Researcher: The target is the chromosomal replication initiator DnaA from Sphingopyxis, possibly just one domain: MTASPLDPRQLARDADAPLAVVRFLFAAAEDDPTLVRLIRGGALDQETVKLRRAIILVSKLHAYASLPQIGRALNRDHSSIQRSLNEAIQMLVEDASFRALCRQIVQTCARFRSAA

The starting antibody Fv, numbered sequentially along each chain, is: VH: EVQLQESGPSLVKPSQTLSLTCSVTGDSIAYLFWSWIRKFPGNKLEYMGYIDDEGDAHYHPSLKSRISITRDTSKNQHYLQLSSVTTEDTATYYCANVAGDYWGEGTLVTVSA VL: DIVLTQSPATLSVTPGDSVSLSCRASQSIDQYLHWYQQKSHESPRLLIKYAKVRESGIPSRFSGSGSGTDFTLSINSVETEDFGMYFCQQVLNQNPTFGGGTKLEIK

Predicted complex (target, then binder):
Amino acid sequence: MTASPLDPRQLARDADAPLAVVRFLFAAAEDDPTLVRLIRGGALDQETVKLRRAIILVSKLHAYASLPQIGRALNRDHSSIQRSLNEAIQMLVEDASFRALCRQIVQTCARFRSAA
Amino acid sequence: EVQLQESGPSLVKPSQTLSLTCSVTGDSIAYLFWSWIRKFPGNKLEYMGYIDDEGDAHYHPSLKSRISITRDTSKNQHYLQLSSVTTEDTATYYCANVAGDYWGEGTLVTVSA
Amino acid sequence: DIVLTQSPATLSVTPGDSVSLSCRASQSIDQYLHWYQQKSHESPRLLIKYAKVRESGIPSRFSGSGSGTDFTLSINSVETEDFGMYFCQQVLNQNPTFGGGTKLEIK
């Protein structure tokens, strides 16, 4: 096997992060390890920033995750997570496609993948 | 669409264990967080606790010695057990997701001799 | 526990009035506050999340504001279907708590 697929449980252990937050990360990335690395990295394009904001928001709403916990999952400090959360809340008010993205991330996690 | 339904006895005697089931349809319970809430006579709500995506439960401190929340992912159900009940546990019991956008219909449990 | 104090306990109004319901937290909860409505014989309904975000399907006459310790739910031009109980909930941490509720009733 020439590529190592990322395993959500392994990432959660390695990052000392809640499995629920890491599952939201993988749902947002559609299980694409390259996109997982971009989201956890320094990419600043609007789509990657939008995905980070959505992951942060759903982790707070659906998993009661703390800012440090989310930060470890996304490889970011908690002050950066706080700023992104504030921006995500504003996007929930203003942007229908962002609301749809947040719902889609949760639905992907809620559907047991055995149905496919 | 997600639907939740509580079931269990409507009458429980003091000192017994109250046991309720929440049946969830539409989505799997395995990967999200699910909670129990109760409403007392007089319209007061109490958040009792929740079960996380790994099956670990988290409880309100005042209930910790007598509450148990568990799940069975093969039946898509989660459960509440409250031991040593008194008449002060008389309430309508709800299950919900932790985001609070899906609630069961609620079930009234009366604790009476 | 973080204590949420809702006031007033009861608010009697005529349809068409505009009202404000208060929720005050015993410590800062930033924006981590939700509002619920519960009508007679119904389950709670999420109205507002994170102090200001209307849930899908909630009419625009409902709005929320505040941060830190002081929060307000506003209803512009109350309609007859709006009467019932209103609860705030803090979700700062893994021990969420509810306020004592405000009953909105017809005058």
């Amino acid at each position: 096997m020439t590529a190592s697929p990322l395993d959500p449980r392994q990432l959660a252990r390695d990052a000392d992060a809640p499995l629920a937050v890491v599952r939201f990360l993988f749902a947002a990335a559609e299980d694409d390890p390259t996109l997982v690395r971009l989201i956890r990295g320094g990419a600043l394009d609007q789509e990657t920033v939008k995905l980070r904001r959505a992951i942060i928001l759903v982790s707070k709403l659906h998993a009661y995750a703390s800012l440090p916990q989310i930060g470890r999952a996304l490889n970011r400090d908690h002050s950066s997570i706080q700023r992104s959360l504030n921006e995500a809340i504003q996007m929930l008010v203003e942007d229908a496609s962002f609301r749809a993205l947040c719902r889609q991330i949760v639905q992907t996690c809620a559907r047991f993948r055995s149905a496919a | 669409e997600v639907q939740l339904q509580e079931s269990g006895p409507s009458l429980v005697k003091p000192s017994q264990t109250l046991s309720l089931t929440c049946s969830v349809t539409g989505d799997s319970i395995a990967y999200l967080f699910w909670s129990w809430i109760r409403k007392f006579p007089g319209n007061k709500l109490e958040y009792m606790g929740y079960i996380d995506d790994e099956g670990d439960a988290h409880y309100h401190p005042s209930l910790k010695s007598r509450i148990s929340i568990t799940r069975d992912t093969s039946k898509n159900q989660h459960y509440l057990q409250l031991s040593s009940v008194t008449t002060e546990d008389t309430a309508t019991y709800y299950c919900a997701n932790v985001a609070g956008d899906y609630w069961g219909e609620g079930t009234l449990v009366t604790v009476s001799a | 526990d973080i204590v949420l104090t809702q006031s007033p306990a009861t608010l009697s109004v005529t349809p068409g009035d505009s009202v404000s319901l208060s929720c005050r937290a015993s410590q800062s909860i930033d924006q981590y506050l939700h509002w619920y409505q519960q009508k007679s014989h119904e389950s709670p309904r999420l109205l507002i999340k994170y102090a200001k975000v209307r849930e899908s399907g909630i009419p625009s006459r409902f709005s929320g504001s505040g941060s830190g310790t002081d929060f307000t739910l506003s209803i512009n031009s109350v309609e007859t279907e709006d009467f019932g109980m209103y609860f705030c909930q803090q979700v700062l941490n893994q021990n969420p708590t509810f306020g004592g509720g405000t009953k909105l009733e017809i005058k």

Modeller: All structures and binding changes here are computed predictions, not laboratory measurements.

Researcher: VH A99 in CDR-H3 rests against target L61 and H62. What does A99V do?

Modeller: It is predicted to impair binding. Valine reaches the same residues, while VH V98 gains a backbone hydrogen bond to target Y64 and VL K49 meets target L61. The contacts don't explain the loss, though a branched side chain may crowd this spot.

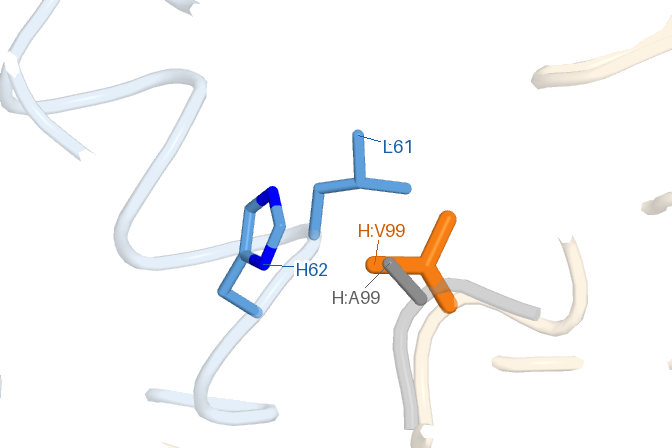
VH A99V beside target L61 and H62, with the old side chain gray, the new one orange and target residues blue. Only one of the repeated predictions is pictured each time, with dashes for its possible hydrogen bonds; only those that persist from model to model count as bonds in the text.

Researcher: What about VH S28F with VL Q31Y? The CDR-H1 serine touches target F112 and shares a backbone hydrogen bond with A110. The CDR-L1 glutamine hydrogen-bonds to target N86 and touches I89.

Modeller: Predicted binding is weaker. VL Y31 hydrogen-bonds to target Q82 and N86, but VH F28 loses the backbone bond, and VH D27 and L32 leave target A110. A displaced CDR-H1 could be responsible, although neither change is isolated.

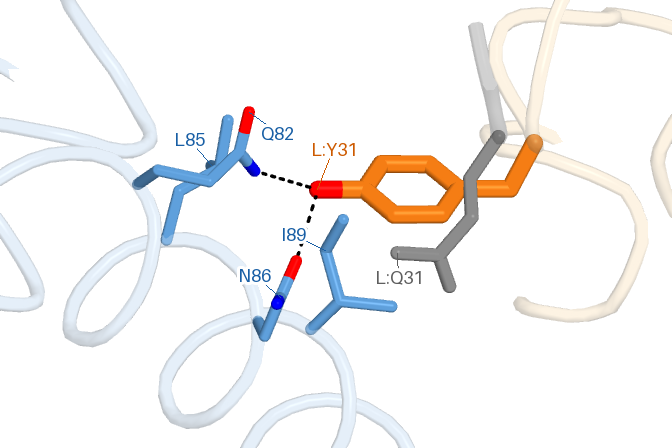
VL Q31Y with target Q82, L85, N86 and I89.

Researcher: VL Y32 in CDR-L1 lies against target K60 and L85. How does Y32L fare?

Modeller: It is predicted to be tolerated, with no clear gain, so the starting design stays. Leucine keeps both contacts, suggesting that an aliphatic side chain can stand in for the ring. Nearby, VL Y50 shifts its contacts toward target L92.

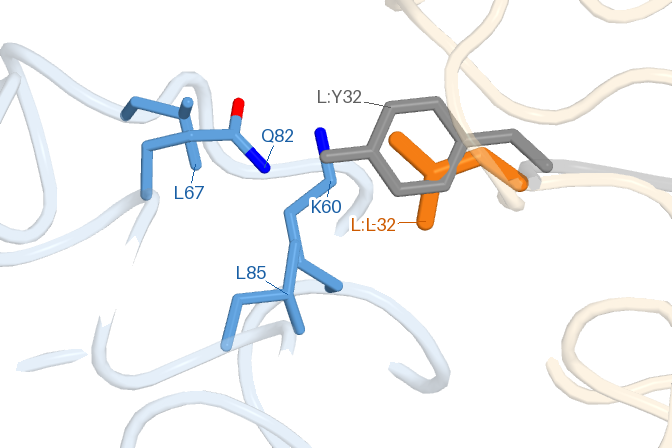
VL Y32L with target K60, L67, Q82 and L85.

Researcher: VH V98 in CDR-H3 sits against target H62 and Y64. What happens with V98M?

Modeller: This design underperforms in silico. Methionine keeps both partners, but target Y64 loses its hydrogen bond with VH Y47 and its contact with VH Y50. The longer chain probably disturbs how that tyrosine is seated.

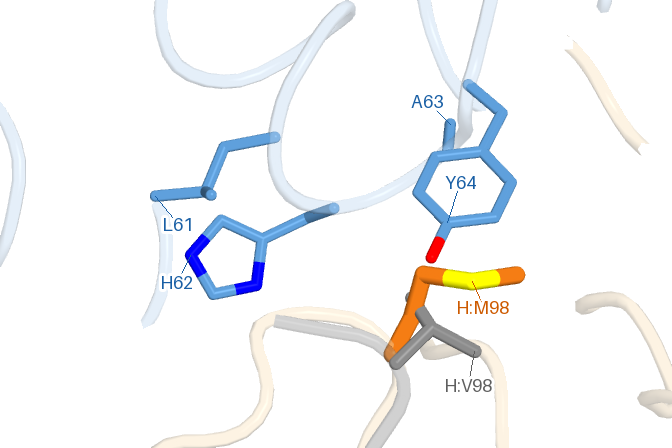
VH V98M with target L61, H62, A63 and Y64.

Researcher: And VH V98I, which keeps valine's branching at the same H62 and Y64 site?

Modeller: That is computed to be unfavorable. Isoleucine holds both contacts and adds a backbone hydrogen bond to target Y64, while the VH Y47 bond disappears. Even one extra carbon seems too much here.

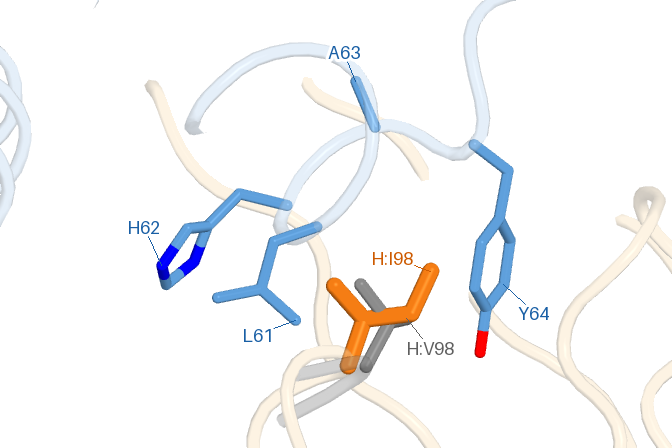
VH V98I with target L61, H62, A63 and Y64.

Researcher: Take VL D30N with VL Y50T. D30 in CDR-L1 only grazes target Q82. Y50 in CDR-L2 contacts target L57, L61 and I89 and hydrogen-bonds to the L61 backbone.

Modeller: The pair is predicted to improve binding and becomes the best design so far. VL T50 keeps target L61 and I89, and VL N30 brushes Q82 and N86. VL V53 gains target V93, and VL L92 makes a backbone hydrogen bond to target K60, although VL Q31 loses its bond to N86. Removing a bulky ring or a charge may let VL settle differently, but the credit can't be divided.

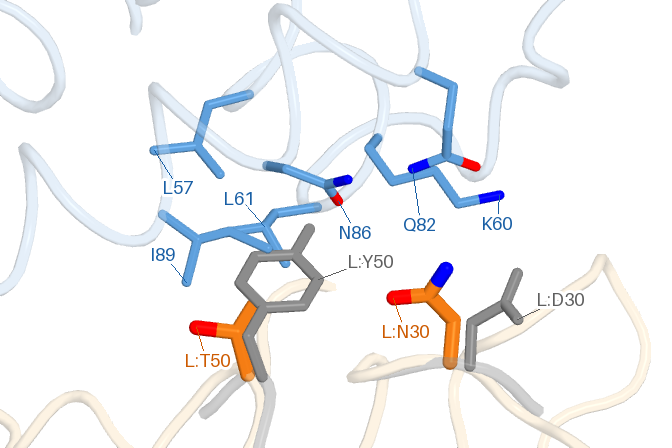
VL Y50T and D30N with target L57, K60, L61, Q82, N86 and I89.

Researcher: On that design, what about VL N30F with VL V53L? N30 skims target Q82 and N86, and V53 in CDR-L2 meets target L92 and V93.

Modeller: Together they are predicted to be severely damaging. VL F30 finds no stable partner, VL L53 trades target V93 for R99, and VL T50 loses target I89. The added bulk may unseat VL from this helix, through either change or both.

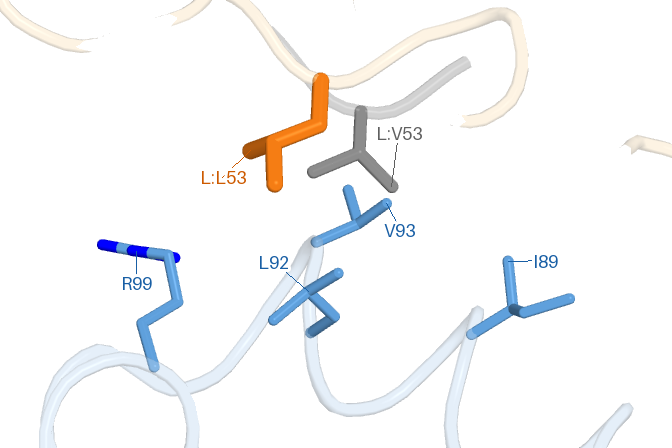
VL V53L with target I89, L92, V93 and R99.

Researcher: VL K52 in CDR-L2 lies along target I89 and V93 and hydrogen-bonds to Q90. What does K52Y give?

Modeller: Predicted binding is essentially unchanged, and lysine stays. Tyrosine keeps the nonpolar contacts without the Q90 bond, so covering I89 and V93 may matter more than carrying a charge.

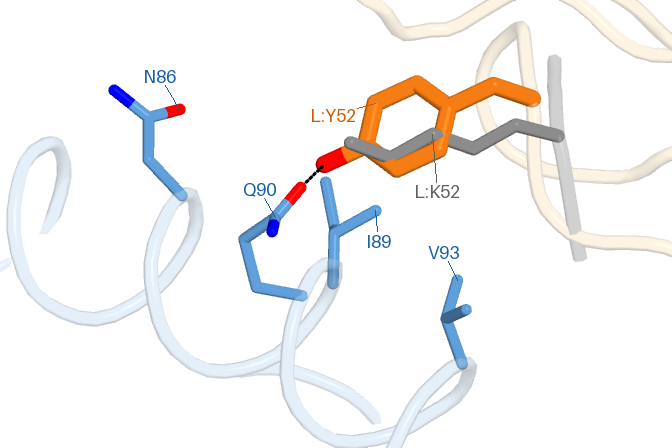
VL K52Y with target N86, I89, Q90 and V93.

Researcher: Consider VH S28Y with VL N30S. The serine has its backbone bond to target A110, and the asparagine sits lightly by target Q82 and N86.

Modeller: The combination underperforms the best design so far in silico. VH Y28 touches target A110 and R111 but lacks the backbone bond, VH L32 loses target F24, and VL S30 has no lasting contact. A ring at VH 28 again coincides with a disturbed CDR-H1, though the VL change may contribute.

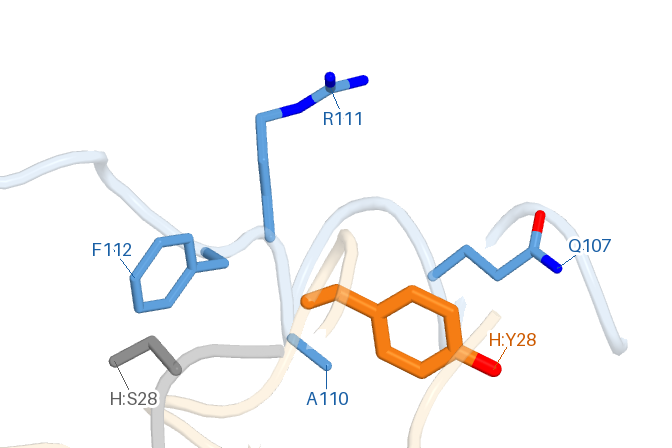
VH S28Y with target Q107, A110, R111 and F112, the old binder overlaid on the new pose.

Researcher: What does VL Y32L do now that VL N30 and T50 are present? The tyrosine still contacts target K60 and L85.

Modeller: Here it is predicted to be advantageous, and it is carried forward. Leucine keeps only K60, while VL N30 gains a hydrogen bond to target N86. Target Y64 swaps its VH Y47 bond for one with the VH V98 backbone. The smaller side chain may let N30 approach its partner, which would explain why the effect depends on the neighboring changes.

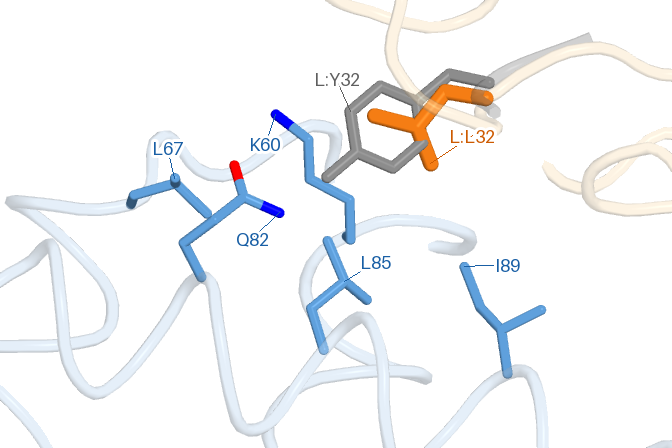
VL Y32L with target K60, L67, Q82, L85 and I89.

Researcher: VH D53 in CDR-H2 forms a salt bridge with target R23, touches A20 and hydrogen-bonds to its backbone. What about D53S?

Modeller: It is computed to be about neutral and isn't kept. Serine makes only glancing contact, but VH E54 leaves target L19 and takes over the R23 salt bridge. The neighboring acid probably compensates.

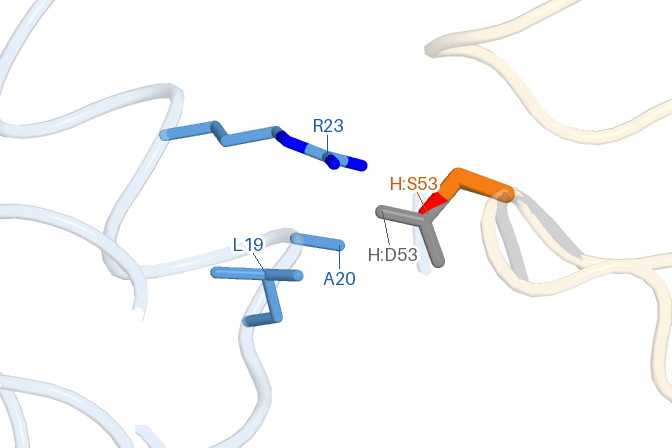
VH D53S with target L19, A20 and R23.

Researcher: How about VH G26A with VH E54D? G26 in CDR-H1 has no consistent target contact, while E54 touches target L19 and pairs with R9.

Modeller: Predicted binding is much weaker. VH D54 loses the salt bridge and hardly reaches L19. VH A26 still has no partner, and CDR-H1 loses contacts with target R23, V106 and A110. The acid may be too short, or the loop may need glycine's flexibility; this design can't distinguish the two.

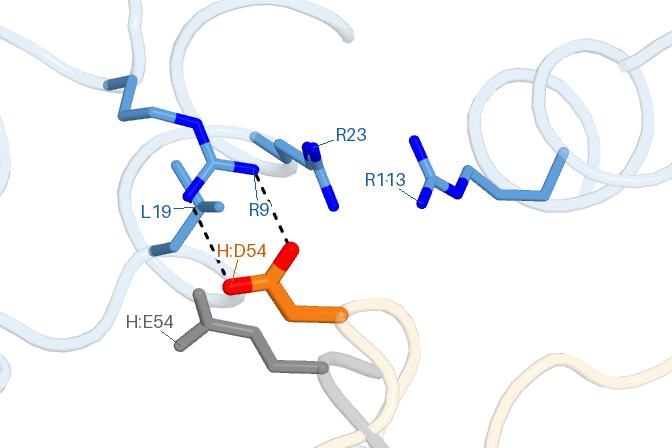
VH E54D with target R9, L19, R23 and R113.

Researcher: VL L92 in CDR-L3 makes a backbone hydrogen bond to target K60. Does L92I matter?

Modeller: It is predicted to be tolerated without benefit, so leucine remains. The bond persists, as one would expect for a contact made by the main chain.

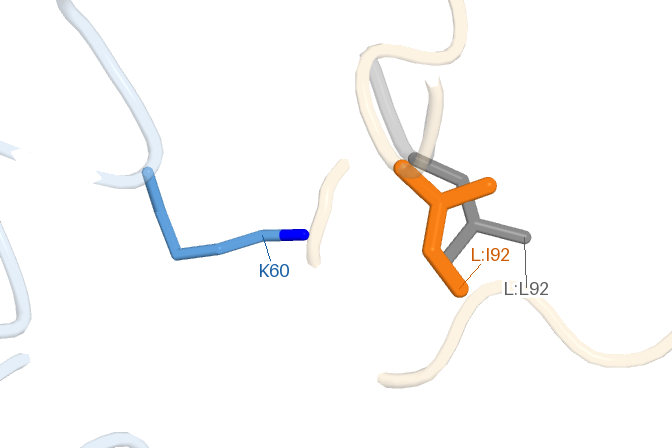
VL L92I beside target K60.

Researcher: VH D27 in CDR-H1 rests on target A110. What comes of D27N?

Modeller: It outperforms in silico, giving a new best design so far. Asparagine keeps A110, framework VH N76 now touches target F112, and the VH Y47 bond to target Y64 returns. The aspartate had no salt bridge, so a neutral amide may sit more comfortably at this helix end.

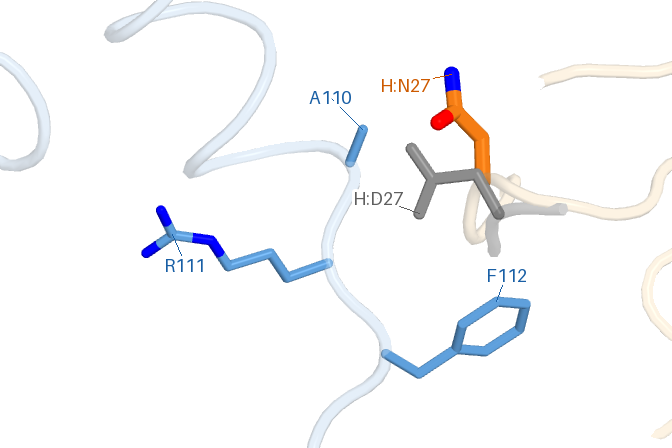
VH D27N with target A110, R111 and F112.

Researcher: Suppose VL T50Y restores the tyrosine, together with VL N93D. T50 contacts target L61 and I89, and N93 in CDR-L3 just brushes target Y64.

Modeller: This is computed to be unfavorable. VL Y50 hydrogen-bonds to the target L57 and L61 backbones, and VL D93 stays marginal. Across the interface, VH N27 and S28 lose target A110, and VH Y31 loses C109. The ring may tilt the Fv at CDR-H1's expense, though the new charge could also be responsible.

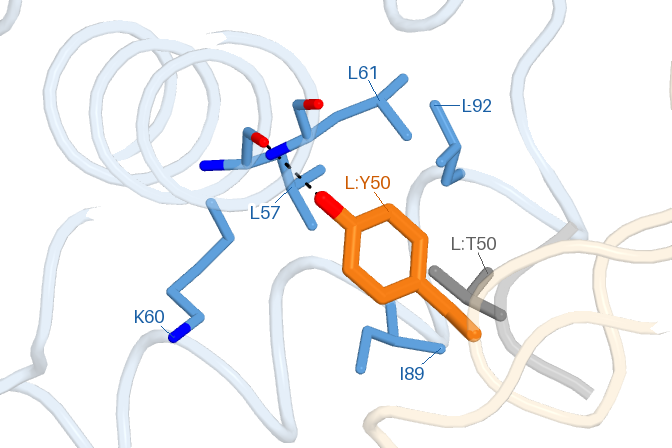
VL T50Y with target L57, K60, L61, I89 and L92.

Researcher: What about VH S28R alone? Serine has the backbone bond to target A110 and a contact with F112.

Modeller: The change is predicted to impair binding. Arginine preserves both and adds target R111, but VH Y31 loses target R113, VH N76 loses F112, and the VH Y47 bond to Y64 goes. Bulk probably suits this position poorly, and a positive charge near target R111 and R113 may add to the cost.

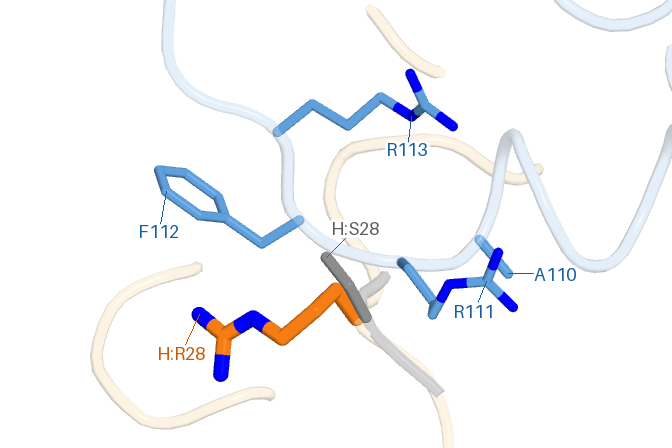
VH S28R with target A110, R111, F112 and R113.

Researcher: And VH V98H, where valine meets target H62 and Y64?

Modeller: Predicted binding is far weaker. Histidine touches the same residues, so the contacts don't account for the drop. Taken with methionine and isoleucine, it suggests a snug site where a larger, polar ring fits especially badly.

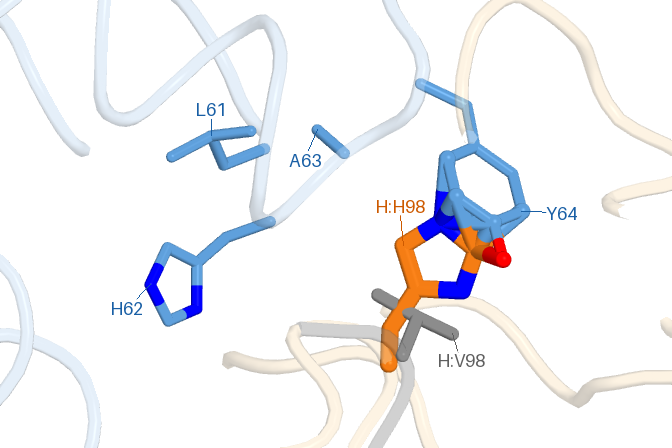
VH V98H with target L61, H62, A63 and Y64.

Researcher: Which design is best overall?

Modeller: The one carrying VH D27N and VL D30N, Y32L and Y50T. Its predicted binding is far stronger than the starting design's, and its interface is modelled with confidence. Its sequence is: VH: EVQLQESGPSLVKPSQTLSLTCSVTGNSIAYLFWSWIRKFPGNKLEYMGYIDDEGDAHYHPSLKSRISITRDTSKNQHYLQLSSVTTEDTATYYCANVAGDYWGEGTLVTVSA VL: DIVLTQSPATLSVTPGDSVSLSCRASQSINQLLHWYQQKSHESPRLLIKTAKVRESGIPSRFSGSGSGTDFTLSINSVETEDFGMYFCQQVLNQNPTFGGGTKLEIK

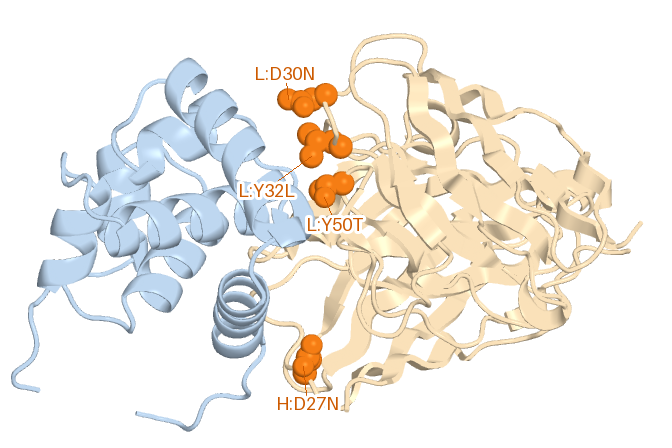
The final complex, with the target pale blue, the binder pale orange and side chains that differ from the start as orange spheres.

Researcher: What does this target want from a binder?

Modeller: The predictions favor compact side chains at the center, with VH V98 and A99 against target H62, and with VH V98, Y47 and Y50 around target Y64. Near target A110, they favor neutral VH N27 and small VH S28 with its backbone bond, while VH Y31 and L32 cover target R23, F24, V106 and C109. An acid within reach of target R23 seems useful, from either VH 53 or 54.

In VL, they favor N30 hydrogen-bonding to target N86, L32 against K60, T50 against L61 and I89, and V53 against L92 and V93, though only L32 is isolated among these. VL 52 accepts lysine or tyrosine, and VL 92 leucine or isoleucine.

They argue against enlarging VH 28, 98 or 99, and strongly against the pairs VH G26A with E54D and VL N30F with V53L. Extra contacts at one residue often come with losses elsewhere, so the predictions favor side chains that leave both chains seated.